# Designing a minibinder against a bacterial DNA repair methyltransferase

The target is a bacterial methylated-DNA--protein-cysteine methyltransferase, an enzyme that repairs DNA by moving a methyl group from a damaged base onto its own cysteine.

Target sequence: MYARIVTRIIESPVGPLHAGVTDPEKGGEVPGLCLLEFDSRPRLSQEKHDLERLLRCRLESEGDYETATPATDLLDDTQRQLAEYFAGNRKEFDINLTLPGTEHQERVWAELIQLPFGETISYEELSRRVGSSPRAVGGANGANRVPIIVPCHRVIAKDGTLGGFGGGLDTKRKLLEHEGALPAELFAS

The binder is a helical protein of 66 residues.

Starting sequence: EEKLTKEEFEEALKLEDKFLNASEDRLAKMEDSEWMEIMMALNDFEESPNKKTYEKLKEVISKYMQ

In silico complex, binder last:
């Protein structure tokens, strides 16, 4: 079980990100990143509340004098890997994840993690891979609490439009442009 | 654009939950046009939370997510 979820705000080119990692009790499991969300997302407060309920522990901000722990090491690793990603020096993340959700959500999020940097798929293709429907995978994609690292931005509508994104379509566009994945035809060039 | 009260903002988050956490079966039965209208209302609210986007989100969720 977890003693807490330790949080930090990580600055990024797409704005401040709220990162949260599980801090296991002594003798417990390893830490996992469970939150990485845009400061601007209206749902941020609800996502934090849901994580506390699902993981049965409280979110706590990292202290100024926090001693290094496996949880704070994971926050450091997350921050470093995000910096490398935005600098163009990293295309894959090596970060342990804790993604509580329904069985369907977990299946969808597991498939999202497999999507390569710089590529997109449709909601229809995602649904085929998961054994679900395009509408249901759309819901699960929008419920993702760890965007960027769980790459929900790489799923677009079949007609080439962006569909939806919790951090706003401008941020989704920026992420896709960063990855070289945004075809010129999306904007009737 | 008129800003939301705390109560309206929290209601908007609950309206989003009806869609984002709806059952797999409920969402599978949805018509393409209904799904697109909900997605547009969600995107608009997430982009600019205000009275206009809140009222549209409420209208659309009430209409299609009984």
């Amino acid at each position: 079980m977890y003693a807490r979820i330790v949080t930090r705000i990580i600055e990024s080119p797409v704005g401040p990100l709220h990162a949260g990692v599980t801090d296991p009790e002594k003798g417990g499991e390893v830490p996992g990143l469970c939150l990485l969300e845009f400061d601007s997302r209206p749902r941020l407060s609800q996502e934090k509340h849901d994580l506390e309920r699902l993981l049965r522990c409280r979110l706590e901000s990292e202290g100024d004098y926090e001693t290094a722990t496996p949880a704070t090491d994971l926050l450091d690793d997350t921050q470093r890997q995000l910096a490398e990603y935005f600098a163009g020096n990293r295309k894959e993340f090596d970060i342990n994840l804790t993604l509580p959700g329904t069985e369907h959500q977990e299946r969808v999020w597991a498939e999202l993690i497999q999507l390569p940097f710089g590529e997109t798929i449709s909601y229809e293709e995602l649904s085929r891979r998961v054994g679900s429907s395009p509408r249901a995978v759309g819901g699960a994609n929008g419920a993702n609490r760890v965007p960027i690292i769980v790459p929900c931005h790489r799923v677009i509508a079949k007609d080439g439009t962006l569909g939806g994104f919790g951090g706003g379509l401008d941020t989704k566009r920026k992420l896709l442009e960063h990855e070289g994945a945004l075809p010129a035809e999306l904007f009737a060039s | 654009e008129e800003k939301l009260t705390k109560e309206e903002f929290e209601e908007a988050l609950k309206l989003e939950d009806k869609f984002l956490n709806a059952s797999e079966d409920r969402l599978a039965k949805m018509e393409d046009s209904e799904w697109m209208e909900i997605m547009m209302a969600l995107n608009d609210f997430e982009e600019s939370p205000n009275k206009k986007t809140y009222e549209k989100l409420k209208e659309v969720i009430s209409k299609y997510m009984q």

The target's site combines helices and loops, with the arginines R41, R43, R107 and R135, the proline P42, and small residues around G139 and G163, where the backbone is accessible. All structures and binding effects here come from computation and would need testing in the laboratory. Each mutant is compared with the parent sequence, meaning the best design so far, and mutations always refer to the binder.

## 1. What do M30L, D32E and W35F do together?

This mutant is a better predicted binder, and it becomes the parent sequence. All three positions face the target's R135. In the binder's loop, L30 makes a backbone hydrogen bond to it, where methionine only grazed it. In helix 3, E32 gives up the salt bridge that aspartate made, while F35 keeps tryptophan's packing on R135 and adds the target's G138. The smaller ring may fit more closely, but the gain cannot be assigned to one mutation.

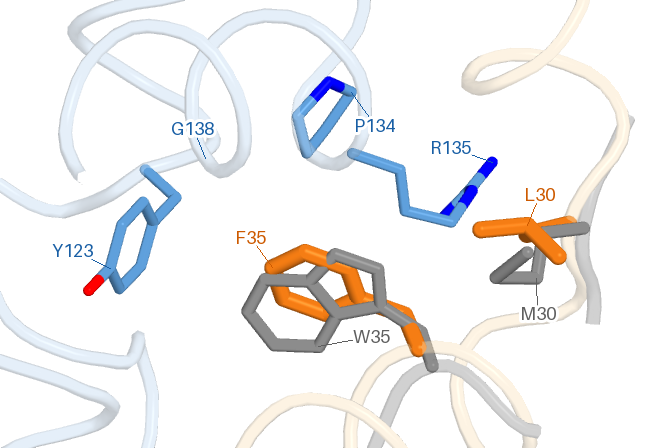
W35F and M30L near the target's R135 and G138, with old side chains gray, new ones orange and target residues blue. Only one of the repeated predictions is pictured each time, with dashes for its possible hydrogen bonds; the text goes by what most predictions agree on, which may be fewer bonds.

## 2. How does P49V affect binding?

The mutation is predicted to be tolerated, with no real gain, so the parent sequence stays. Valine in this binder loop rests on the target's P42 as proline did, although the binder's N43 loses its packing on the target's L169. Either small nonpolar side chain seems adequate here.

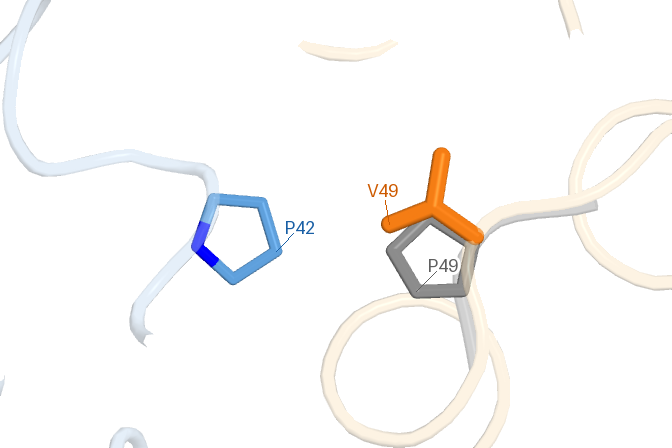
P49V beside the target's P42.

## 3. What follows from L13D, L27Y and N43Q?

Predicted affinity is far lower, and no reliable bound structure emerges. In the parent sequence, L13 packs on the target's R43, L27 sits on its A136, and the binder's N43 hydrogen-bonds to the backbone of target G163 and F165. A new charge, a bulky ring or a longer amide could each upset these fits.

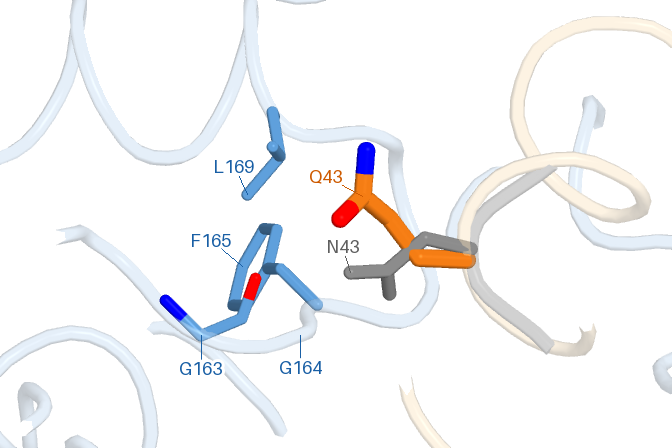
N43Q near the target's G163, G164, F165 and L169.

## 4. How does the binder respond to L13F, E31F and F45Y?

It is expected to be a much weaker binder. In helix 1, F13 keeps the backbone hydrogen bond to the target's R43 but packs on its Q46 instead, and the binder's F9 leaves target P42. F31 only skims target R135, and Y45 packs on P42, both like their predecessors. The larger residue at 13 may displace helix 1, though it is not tested alone.

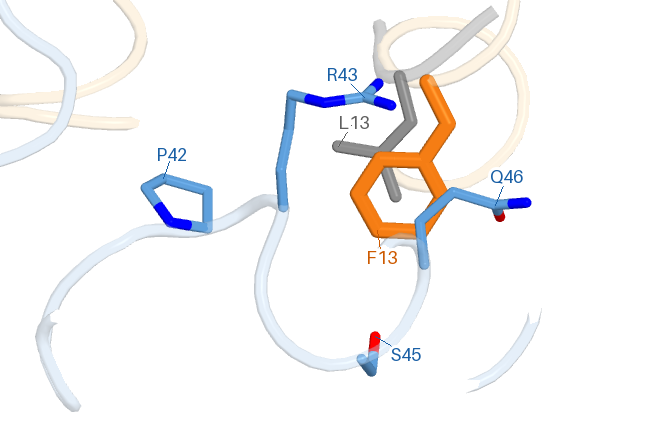
L13F near the target's P42, R43 and Q46.

## 5. What difference does M36Y make?

Predicted affinity is essentially unchanged, and the mutation is not kept. Methionine at this helix 3 position has no lasting contact with the target, and tyrosine just brushes the target's A157, perhaps too lightly to matter.

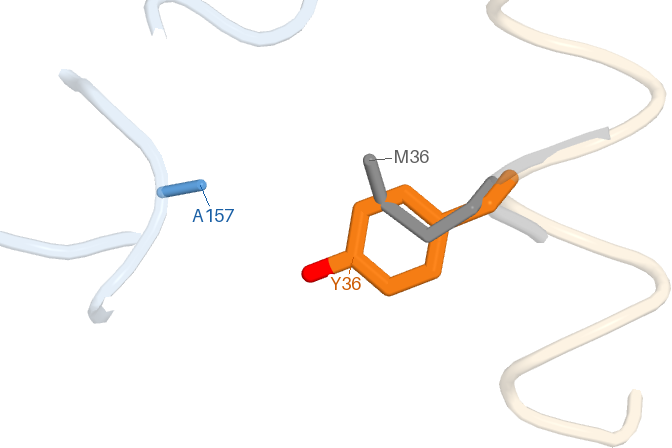
M36Y beside the target's A157.

## 6. What happens with E11D, A22G and D25E?

Together they are predicted to be highly advantageous, and all three enter the parent sequence. They lie in helix 1, the following loop and helix 2, and none holds a contact with the target before or after. Elsewhere, the binder's M39 now packs on target G163. Glycine might let the loop turn more easily and the helices settle, but the contacts do not explain so large a gain.

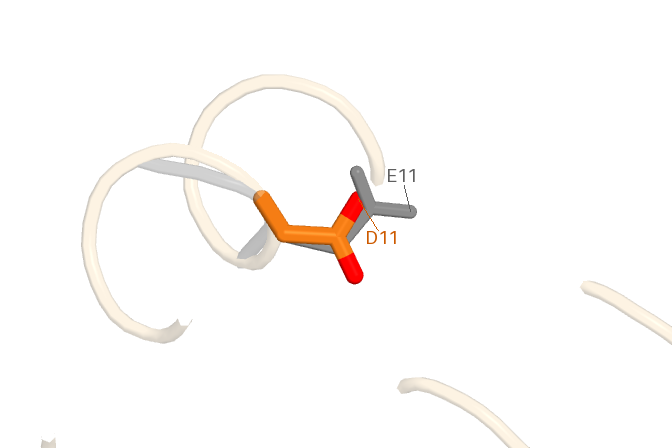
E11D, with no target residue close enough to be drawn.

## 7. Where do F9M, L20H and E31V lead?

They give a far poorer predicted binder. M9 in helix 1 barely reaches the target's P42, on which phenylalanine packed, and the binder's P49 also loses that proline. H20 retains leucine's contacts with target R43 and G142 and adds A143, while V31 stays at the fringe of target R135. Looser packing around P42 or a polar ring in leucine's place could be responsible.

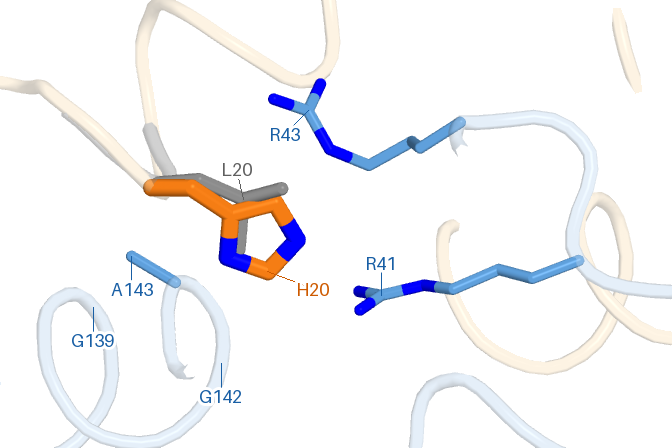
L20H among the target's R43, G139, G142 and A143.

## 8. What is the effect of F9I, D17E and F19L?

This helix 1 combination is predicted to be severely damaging. I9 loses the target's P42, L19 hardly meets its G139, and the binder's M39 comes away from target G163. E17 preserves the salt bridge to target R43 and avoids aspartate's closeness to target D50. Suspicion therefore falls on the lost rings, since flat aromatics can lie closely against proline and glycine.

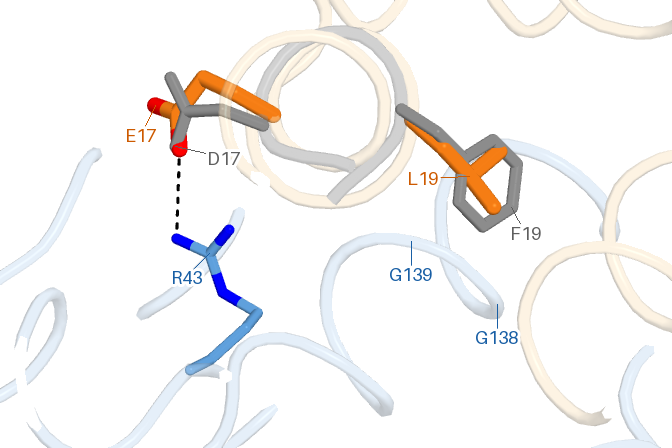
F19L and D17E near the target's R43, G138 and G139.

## 9. What does N43I do on its own?

Predicted affinity is lower. Isoleucine in helix 3 packs on the target's G164 and L169 but cannot make asparagine's hydrogen bonds to the G163 and F165 backbone. The binder's M39 and P49 also lose their packing. The exposed backbone of this target loop probably needs a polar partner.

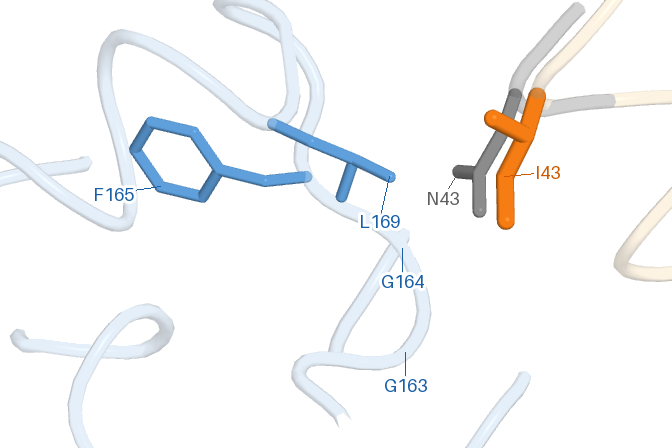
N43I against the target's G163, G164, F165 and L169.

## 10. How does F35Y compare with the parent sequence?

It is a poorer predicted binder. Tyrosine still packs on the target's R135 but no longer on its G138. Farther along helix 3, N43 and E47 lose their contacts with target L169. The added hydroxyl may keep the ring from seating fully, shifting the helix.

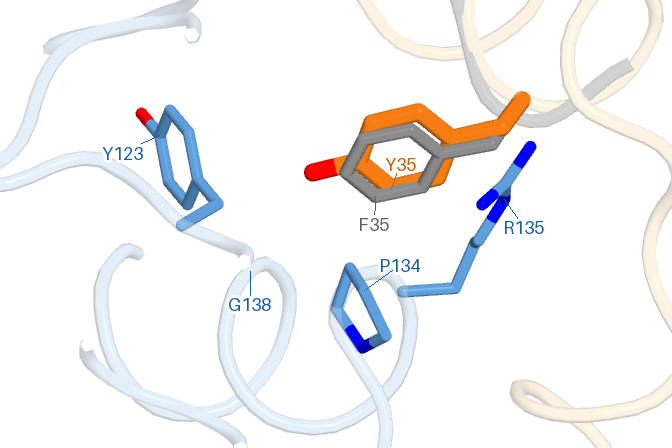
F35Y near the target's Y123, R135 and G138.

## 11. What comes of F9N, F19S and F45Q?

The mutant is expected to bind far more weakly, and its position on the target cannot be modelled with confidence. In the parent sequence, F9 packs on target P42, F19 covers target G139, and F45 lightly touches P42. Polar replacements remove much nonpolar surface and could also loosen the binder's own fold.

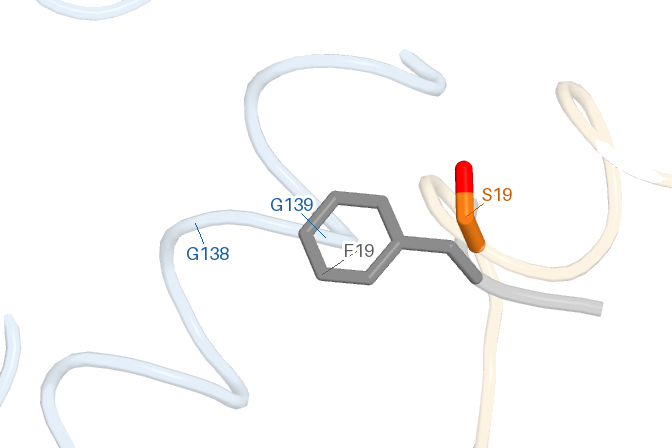
F19S near the target's G138 and G139, with the mutant laid onto the parent sequence's pose.

## 12. What does M36Y do in the present parent sequence?

Here it is predicted to be advantageous, and it is carried forward. Tyrosine now packs on the target's A157, where methionine had no steady contact. This comes despite the binder's E47 losing a hydrogen bond to the target's L169 backbone and its E32 nearing the like-charged target E124. The same mutation was neutral in mutant 5, so E11D, A22G and D25E may have indirectly brought the ring within reach.

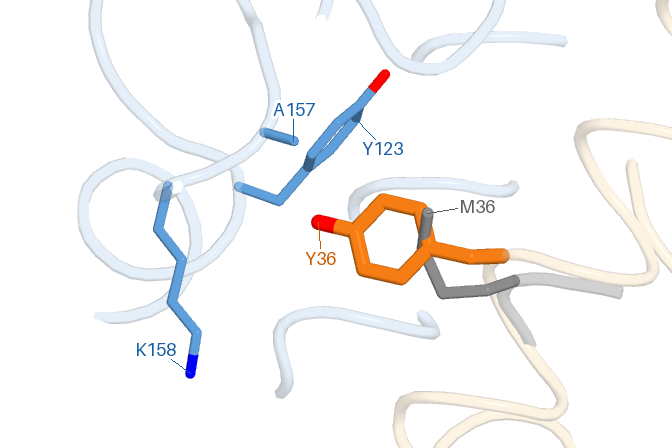
M36Y near the target's Y123, A157 and K158.

## 13. What happens when F35L is introduced?

Predicted affinity is much lower. Phenylalanine packs on the target's Y123, R135 and G138, whereas leucine keeps only R135. The binder's E24, E32 and Y36 lose packing as well. Taken with F35Y, this suggests that the spot suits a plain aromatic ring, broad enough to span it and without a hydroxyl.

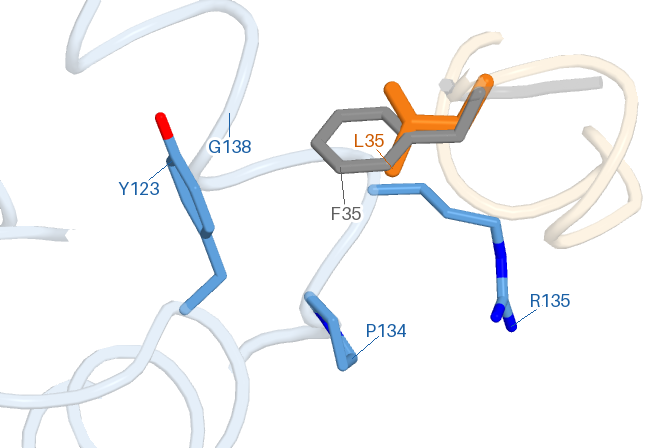
F35L near the target's Y123, R135 and G138.

## 14. How do F9Y, L20F and L27Y fare?

They make a far poorer predicted binder, with no dependable bound arrangement. In the parent sequence, F9 meets target P42, L20 lies on target R43 and G142, and L27 meets target A136. Every replacement is larger, so crowding is plausible, though the individual effects are unknown.

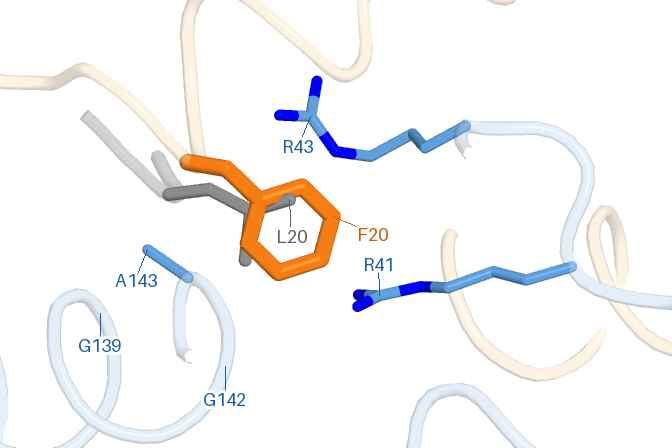
L20F among the target's R43, G139, G142 and A143.

## 15. What does E16L change?

This mutant is expected to be a weaker binder. Leucine in helix 1 still packs on the target's R43 but cannot form glutamate's salt bridge. The binder's L13 also loses its backbone hydrogen bond to that arginine, and F19 and E32 lose some packing. The negative charge probably helps hold R43 in place for its other partners.

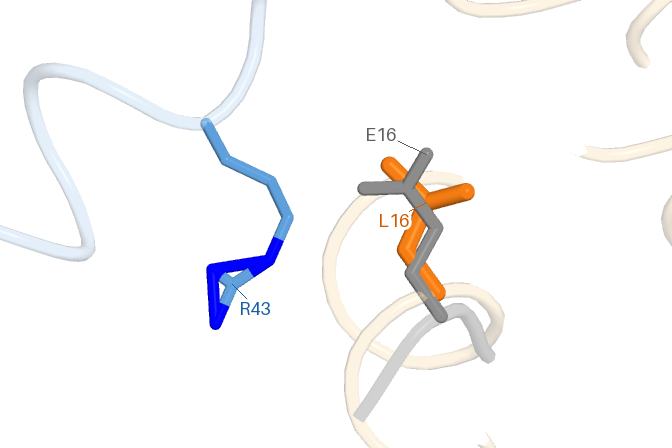
E16L beside the target's R43.

## 16. What is the result of E31Y?

The mutation is predicted to be strongly damaging. Glutamate in this binder loop only grazes the target's R135, and tyrosine makes no steady contact. Yet the whole binder shifts, losing the L13 hydrogen bond to target R43, the E24 salt bridge to target R107 and the E46 packing on target R41. Local contacts do not account for this. Glutamate may support the loop's shape or complement the site's positive charge, which would also fit the poor predictions for mutants carrying E31F and E31V.

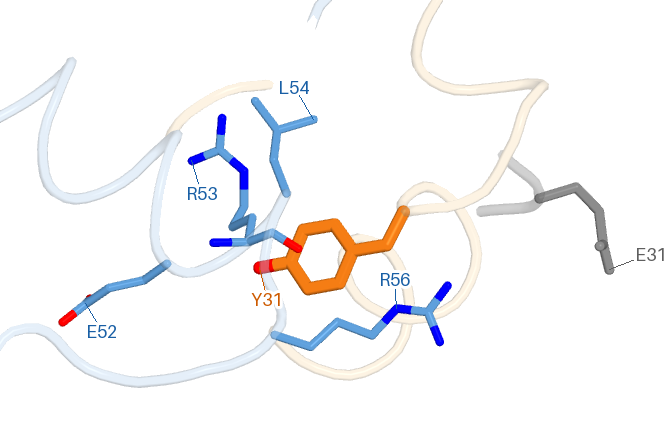
E31Y with the target's E52, R53, L54 and R56, with the old binder laid onto the new pose.

## 17. What do F19Y, N21A and E32D do in combination?

Predicted affinity is far lower, and the parent sequence stands. Y19 keeps its packing and adds a hydrogen bond to the target's G139 backbone. D32 forms a salt bridge with target R135 and no longer crowds the charge of target E124. However, A21 loses asparagine's hydrogen bond to target Q105, and the binder's L13 loses its bond to target R43. These losses may outweigh the gains, but no single mutation can be blamed.

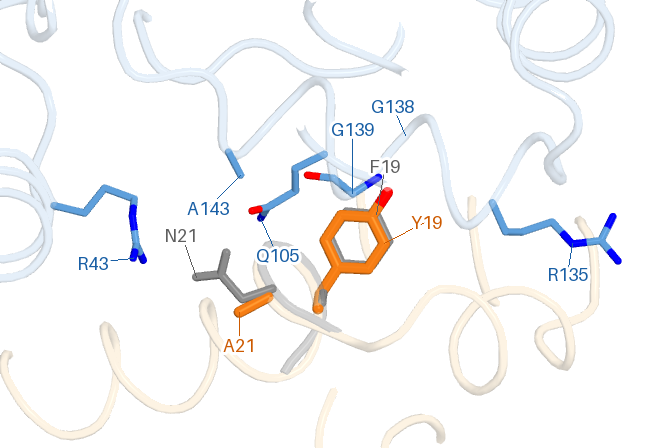
F19Y and N21A near the target's Q105, G138 and G139.

## What does this target want from a binder?

The best design is mutant 12, which carries E11D, A22G, D25E, M30L, D32E, W35F and M36Y. It has a confidently modelled interface and is expected to be a much stronger binder than the starting design.

Final sequence: EEKLTKEEFEDALKLEDKFLNGSEERLAKLEESEFYEIMMALNDFEESPNKKTYEKLKEVISKYMQ

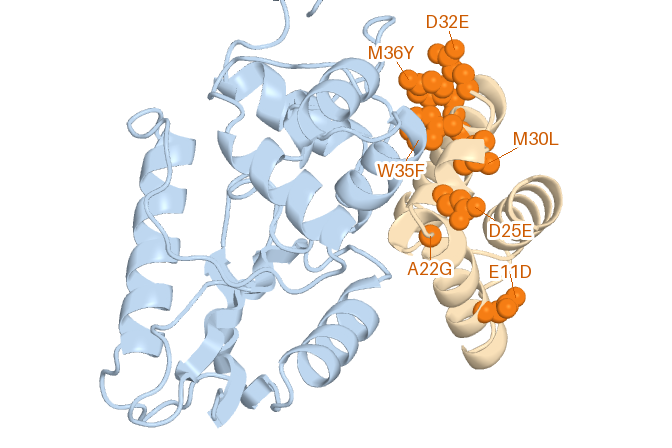
The final complex, with the target pale blue, the binder pale orange and side chains that differ from the start as orange spheres.

The clearest evidence comes from single mutations. The predictions favor phenylalanine at binder position 35, against target Y123, R135 and G138, and, in the final setting, tyrosine at 36, against target A157. They favor asparagine at 43 for the backbone of the target's G163 loop, glutamate at 16 for target R43, and keeping E31 despite its marginal contact.

Combined mutations suggest, less firmly, keeping the binder's F9 on target P42, F19 on the target's glycines, leucines at 13, 20 and 27, and N21 for target Q105. In the final model, the binder's D17, E24 and E46 also pair with target R43, R107 and R41, respectively. Away from the interface, the predictions favor D11, G22 and E25 as a set.

They argue against shrinking the aromatic contacts or making them polar, putting rings in place of those leucines, and trading salt bridges or hydrogen bonds at 16 and 43 for nonpolar packing.